Q: What is the target?

A: An RNase T-like 3' exoribonuclease from Arsenophonus, possibly just one domain of it.

Q: Here is the target sequence: MKPRENLMVDLETMGMGSCAAIVAIGAVFFNPATGETGAAFYQAVDLSSSMSAGGTVNGETIKWWLCQSNEARATIAKKSLPLIDNVLRELHFWARENAQERMDCLKVWGKSANFVLRGAYERSQLVPFWHVGNDRDVHTIIDMGINLGVNVQNDLSIEQARDNALNCALYQVHHVANIWQKIIQHEE

And the starting minibinder: MEIPEDATEYELQDAAFELYKRKRNGEPEDRELKDALERIARDRGYRFEWDDDGRATFYRVRR

In silico complex, binder last:
């Protein structure tokens, strides 16, 4: 059975903070107990539309993008990228096609990316597709892992896969599942 | 399908997705159910927009 109850999200942005302009969305369904992944989503977003919808841009983020590979820059610089409102609707429909029957049971995880994404829905006057009580924070799980002796910084096999938002989400799934399993085993 | 007057916004979206699935399967439109869904959403300050394939977009009304 493919995972349908937990969704990991990550973003590529042209800014920093809660209103950062989104330029790509990555998402993947996963099982936190096993690390198994299900349906995946990736879509680059028209930058100008994210800015018009209230997304912020900053110079340090622009300089960071100027230092990335030609391939990474080309992905977000494509001529005919879909507008932010269309991508948010597409993501919602995709999530509903792949989630279990009731959306109020869907947990959405991120390293603050889930909060930035919720803000993008709200600025576009779209109702977010997941309940606010179902946000799950990757940072908190990583902190718990440190206290259990899990060192996520030394996993070189995963480090090489952090080149876009979807691959970053997959990286986070790996770490969450590893720590989750240690939490369960700690009580044994 | 009956939509409770106290349905959550997520239950309203679930119902809208069910209507889409019925249309995709070639079923005739259930106008009574669609009207009830739109009325309950409107009373809560929401609205649906439906595309030609029956996919719903769920908005919070600005006012």
């Amino acid at each position: 059975m493919k995972p349908r109850e937990n969704l990991m999200v990550d973003l590529e942005t042209m800014g920093m903070g809660s209103c950062a302009a989104i330029v790509a969305i990555g998402a993947v369904f996963f099982n936190p107990a096993t690390g198994e992944t299900g349906a995946a989503f990736y879509q680059a977003v028209d930058l100008s539309s994210s800015m018009s919808a209230g997304g912020t841009v900053n110079g340090e983020t622009i300089k960071w993008w100027l230092c990335q590979s030609n391939e990474a820059r080309a992905t977000i610089a494509k001529k005919s990228l879909p507008l932010i409102d269309n991508v948010l609707r597409e993501l919602h429909f995709w999530a509903r096609e792949n989630a279990q029957e009731r959306m109020d049971c869907l947990k959405v995880w991120g390293k603050s990316a889930n909060f930035v994404l919720r803000g993008a829905y709200e600025r576009s006057q779209l109702v977010p597709f997941w309940h606010v009580g179902n946000d799950r924070d990757v940072h908190t799980i990583i902190d718990m892992g440190i206290n259990l002796g899990v060192n996520v910084q030394n996993d070189l096999s995963i480090e090489q896969a952090r080149d876009n938002a979807l691959n970053c989400a997959l990286y986070q799934v790996h770490h969450v599942a590893n720590i989750w399993q240690k939490i369960i085993q700690h009580e044994e | 399908m009956e939509i409770p007057e106290d349905a959550t916004e997520y239950e309203l979206q679930d119902a809208a997705f069910e209507l889409y699935k019925r249309k995709r399967n070639g079923e005739p439109e259930d106008r009574e159910l669609k009207d009830a869904l739109e009325r309950i959403a409107r009373d809560r300050g929401y609205r649906f927009e439906w595309d030609d394939d029956g996919r719903a977009t769920f908005y919070r009304v600005r006012r």

Where do they meet?

A: The binder's first helix and two strands face a helical stretch of the target, including R89, H92, F93 and R96, and loops around M103 and from Q125 to H131. The binder ends at 63, so higher numbers always belong to the target. Every structure and outcome here is inferred by computation, not measured.

Q: With R55E and F58G, both in the second strand, what would you anticipate?

A: A large predicted decline, with no reliable pose. Originally R55 rests on the target's F93, while F58 packs on V127 and shares a backbone hydrogen bond with it. Glycine probably weakens that strand pairing, and glutamate may repel the target's E90.

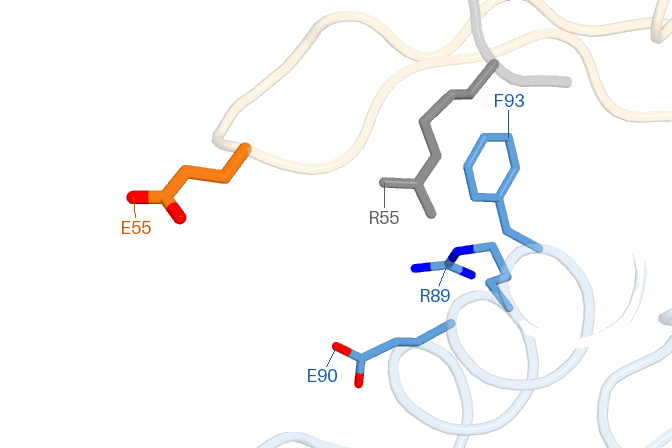
R55E, laid onto the earlier pose near target R89, E90 and F93, with the old side chain gray, the new orange and target residues blue. These views use one predicted model apiece and draw its polar contacts as dashes; the text counts only contacts that most of the models share.

Q: Would a Q13F and F58L mutant lose its grip?

A: No, its predicted grip tightens greatly, making it the best design so far. In the helix, F13 gives up glutamine's hydrogen bond to the target's H92 but still packs there. L58 keeps both links to V127, and binder Y10 gains contacts with M103 and H131. A ring may suit this partly hydrophobic patch, though either edit could be responsible.

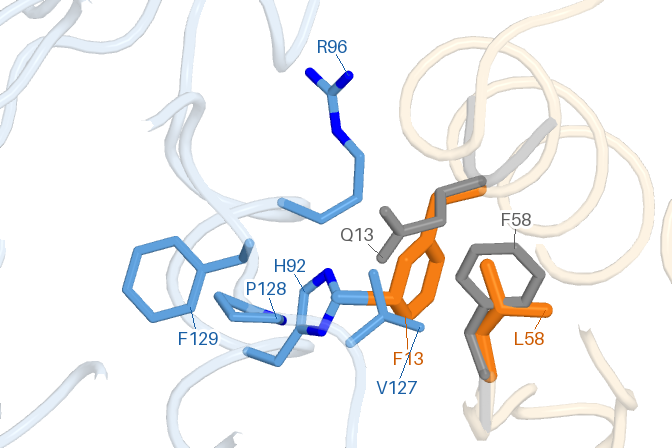
Q13F and F58L with target H92, R96, V127 and F129.

Q: Would I regret adding A56G and Y59W to the second strand?

A: No, predicted binding improves, and both edits carry forward. Y59 touched the target's L126; the larger tryptophan also reaches D85, R89 and Q125. G56 grazes F93, which alanine did not steadily touch. Binder F13 gains V127 and F129, while F17 and Y20 leave F93, so a shifted fit may contribute.

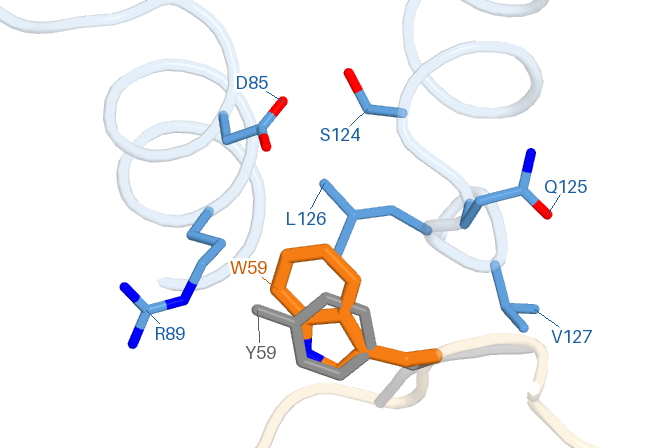
Y59W with target D85, R89, Q125 and L126.

Q: What do you expect from D14P in the helix and D51A in the first strand?

A: A steep predicted decline. D14 forms a salt bridge with the target's R96, packs on R102 and M103, and hydrogen-bonds to the M103 backbone. Proline only brushes R96 and E101, and may distort the helix. A51 loses faint contacts with R89 and F93.

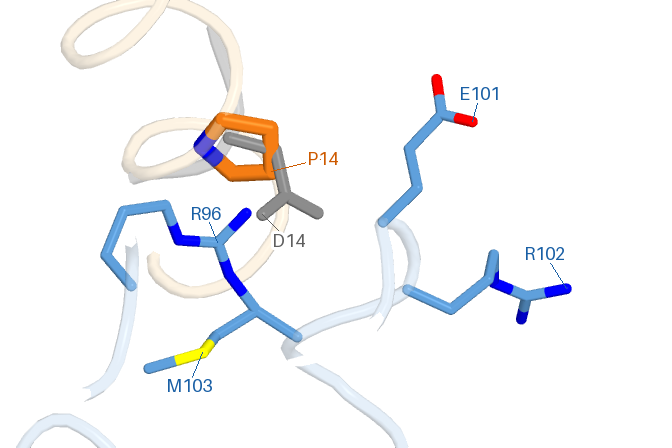
D14P with target R96, E101, R102 and M103.

Q: Would F17Y in the helix, with L58R, loosen the grip?

A: Yes, greatly, in the prediction. Y17 keeps the target's R96 and E97, adding F93 and a hydrogen bond to E97. But R58 loses the backbone bond to V127, and binder Y10 slips off F129 and W130. Disrupted strand pairing seems the likelier cause.

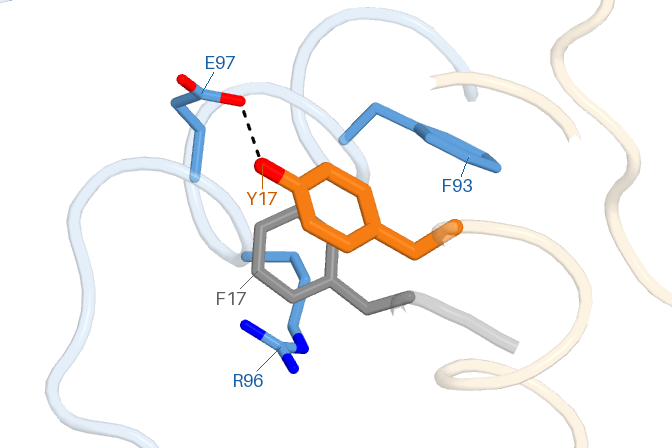
F17Y with target F93, R96 and E97.

Q: Are R55S and W59M edits I'd regret ordering?

A: Probably; predicted binding worsens. In the best design so far, R55 has a salt bridge with the target's E90. Serine retains only the F93 contact, and methionine keeps only L126 of tryptophan's partners. Either loss could matter.

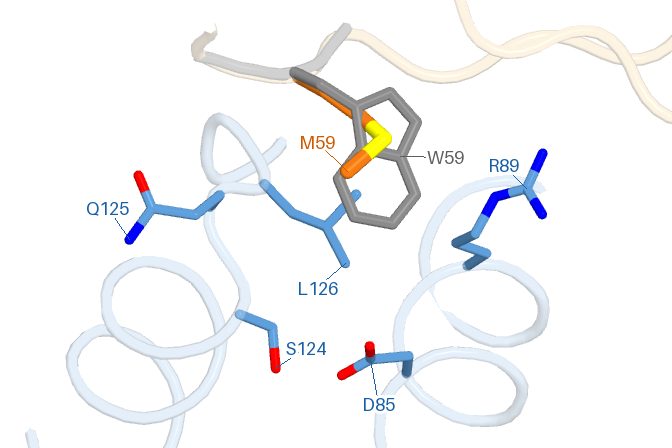
W59M with target D85, R89, Q125 and L126.

Q: What would you anticipate from T57S and W59Y, in the same strand?

A: A predicted improvement, giving a new best design so far. T57 packed on the target's R89 and F93; the smaller serine leaves F93 and gains a hydrogen bond to R89. The restored tyrosine covers just Q125 and L126, so tryptophan's wider reach appears dispensable.

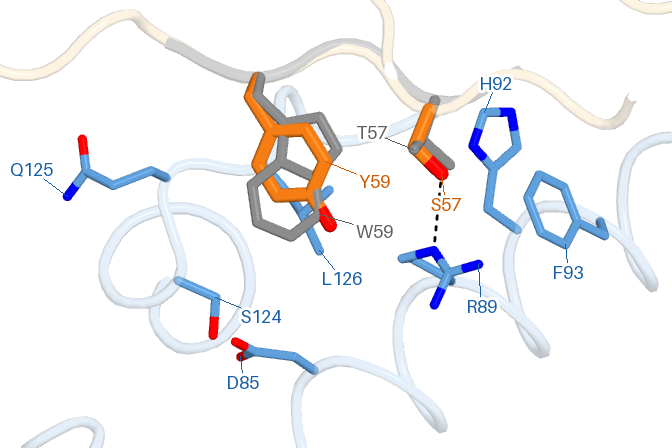
W59Y and T57S with target R89, F93, Q125 and L126.

Q: Would F13K, with R60L in the second strand, cost grip?

A: Yes, the modelled grip loosens sharply. F13 packs on the target's H92, V127 and F129. Lysine keeps only V127 of these, and its new hydrogen bonds to the V127 and P128 backbone apparently do not compensate. L60 preserves arginine's backbone bond to Q125.

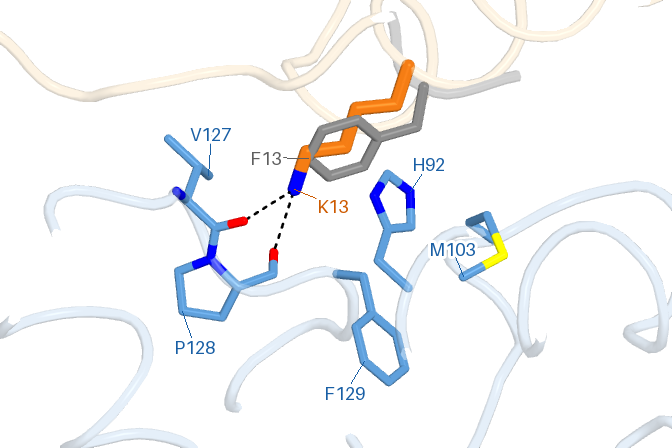
F13K with target H92, V127, P128 and F129.

Q: Would I regret Y10W in the helix and R62A in the tail?

A: Not really; predicted binding is about the same, and neither edit is kept. Like tyrosine, W10 lies against the target's M103, D104, W130 and H131, but it trades packing on F129 for a hydrogen bond to its backbone. A62 lets go of Q125, suggesting that contact is expendable.

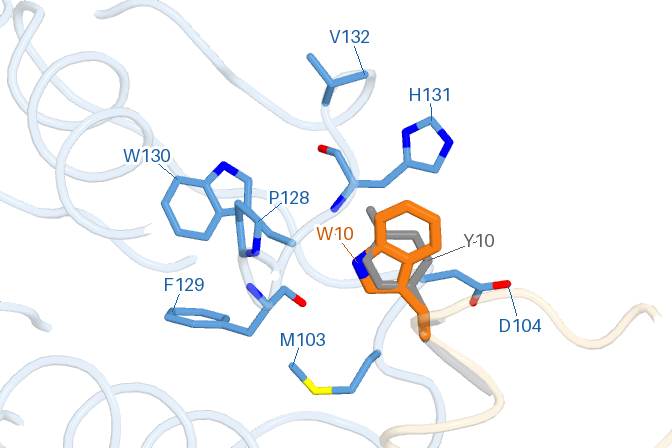
Y10W with target M103, D104, F129, W130 and H131.

Q: What outcome do you expect for F13H and L58M?

A: A predicted decline. H13 holds the target's H92 and V127 but misses F129, while M58 retains both of leucine's links to V127. The smaller, more polar ring may suit this patch less well.

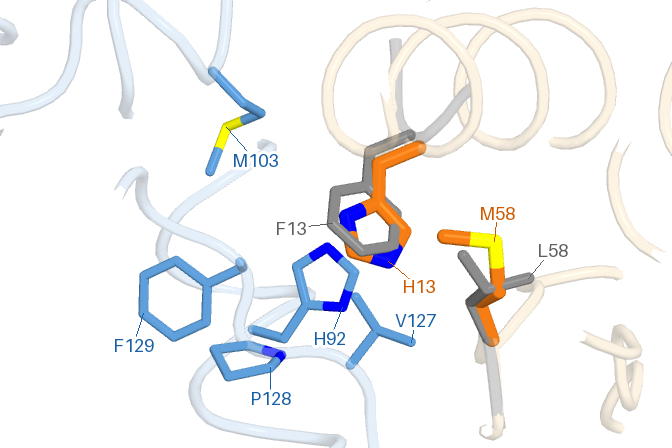
F13H and L58M with target H92, V127 and F129.

Q: Would a D14Q and R55Y mutant lose its hold?

A: Yes, the predicted loss is large, and no dependable pose emerges. The edits remove the charges that paired with the target's R96 and E90, respectively. That is a plausible cause, though their shares cannot be separated.

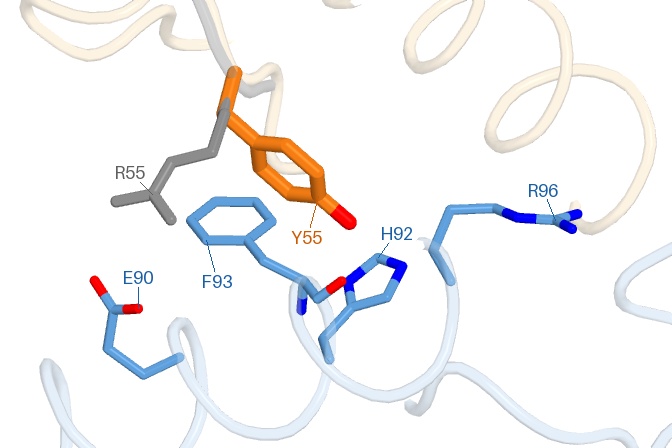
R55Y, laid onto the earlier pose near target E90, H92, F93 and R96.

Q: Would I regret Y10H, with Y46G in the first strand?

A: Probably; computed binding gets worse. H10 makes the same contacts as the tolerated tryptophan, while G46 loses tyrosine's packing on the target's V127. That points toward glycine, which may also destabilize the strand, although histidine's smaller ring could contribute.

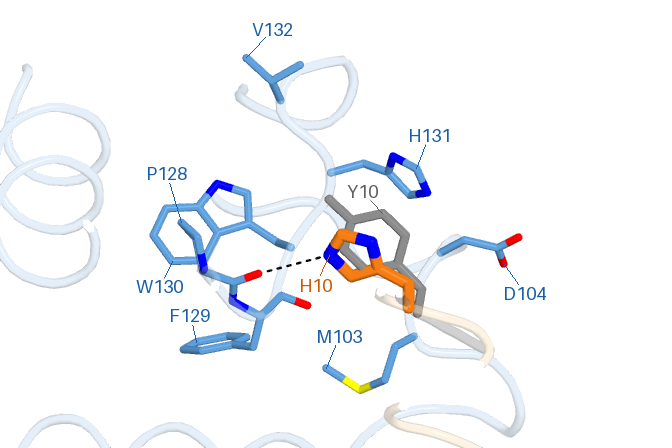
Y10H with target M103, D104, F129, W130 and H131.

Q: What would you anticipate from E9I in the helix, plus R60Q?

A: Essentially no predicted change, so the best design so far stands. I9 only skims the target's V127, where glutamate packed. Q60 keeps the bond to Q125, which runs between backbones and so need not depend on arginine.

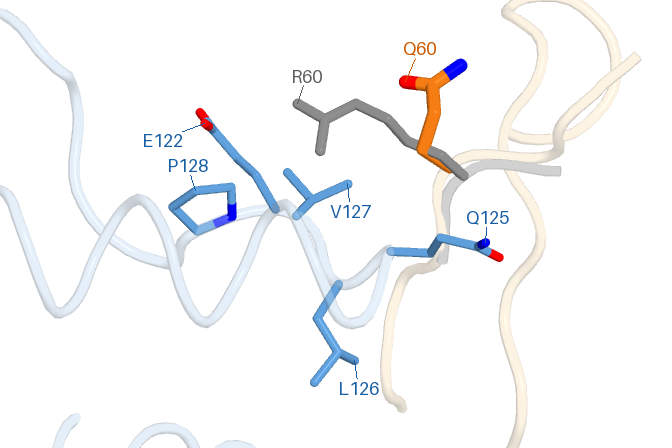
R60Q with target Q125, L126 and V127.

Q: Would F13K paired with Y46F lose grip?

A: Yes, its predicted grip loosens. F46 packs on the target's V127 as tyrosine did. K13 touches H92 and V127 and bonds to the loop backbone, but again lacks F129, and binder Y10 leaves M103. Two declines with different partners implicate the lysine.

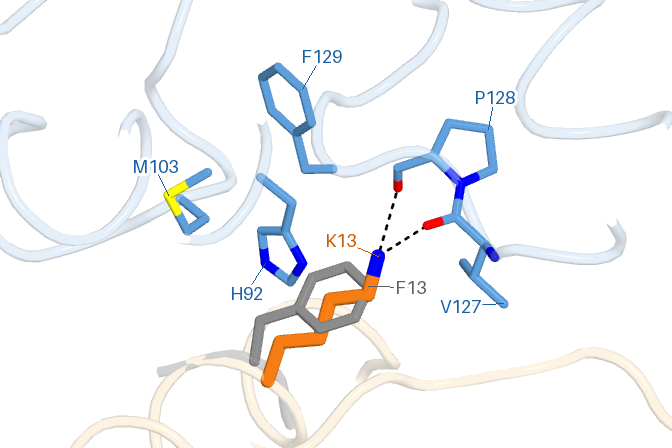
F13K with target H92, M103, V127 and F129.

Q: Are S57Y and Y59Q edits I'd regret?

A: Probably; predicted binding falls. Y57 spreads from the target's R89 onto H92 and F93, and both new residues hydrogen-bond to R89. However, Q59 loses L126, and binder R24 loses its salt bridge with E97. The extra bulk at 57 may displace the binder.

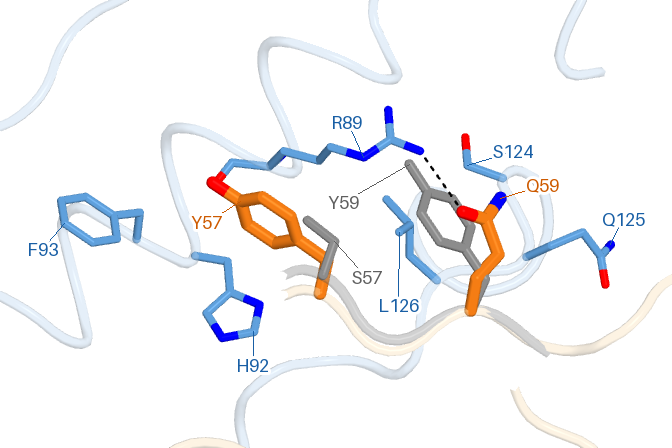
Y59Q and S57Y with target R89, H92, F93, Q125 and L126.

Q: What do you expect from R55L and L58I?

A: A large predicted decline. L55 keeps the target's F93 but cannot form a salt bridge with E90. I58 retains both links to V127, yet binder F13 comes off V127 and F129. The missing charge or isoleucine's branching might shift the fit.

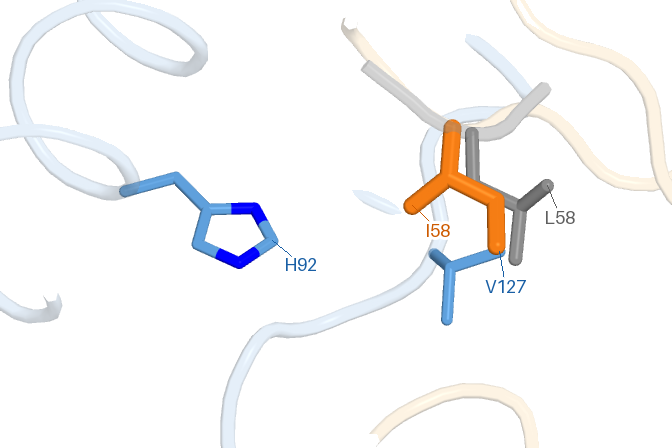
L58I with target H92 and V127.

Q: Would Y10F and F13E weaken the grip?

A: Yes, according to the prediction. F10 keeps tyrosine's contacts except the target's F129. E13 also loses F129 and only grazes H92, R96 and V127, while binder D14 leaves M103. A charge seems a poor substitute for the ring at 13.

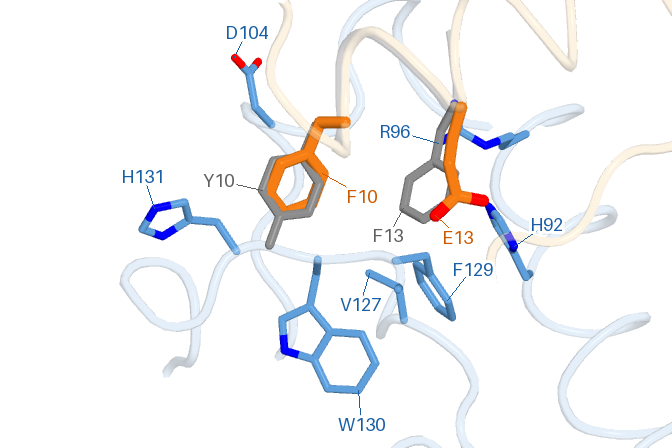
Y10F and F13E with target H92, R96, V127, F129 and H131.

Q: Which design is best overall?

A: The one carrying Q13F, A56G, T57S and F58L, with tyrosine back at 59. It is predicted to bind far better than the start, with a confidently modelled interface.

Its sequence is: MEIPEDATEYELFDAAFELYKRKRNGEPEDRELKDALERIARDRGYRFEWDDDGRGSLYRVRR

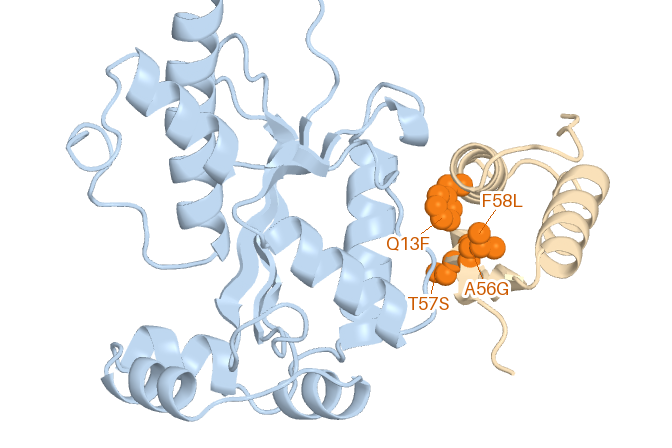
The final complex, with the target pale blue, the binder pale orange and side chains that differ from the start as orange spheres.

Q: What does this target want from a binder?

A: The predictions favor a helix with a large aromatic at 10, against the target's M103, D104, W130 and H131, and phenylalanine at 13, against H92, V127 and F129. They favor complementary charges: binder D14 with R96, R24 with E97, D51 with R89, and R55 with E90. The second strand should pair its backbone with V127 and Q125 through positions 58 and 60, with a small serine at 57, leucine at 58 and an aromatic at 59. Side chains at 9, 60 and 62 look more forgiving.

Since edits came in pairs, individual blame is uncertain, but the predictions argue against polar or charged residues at 13, removing the charge at 14 or 55, bulk at 57, and glycine or arginine at 58.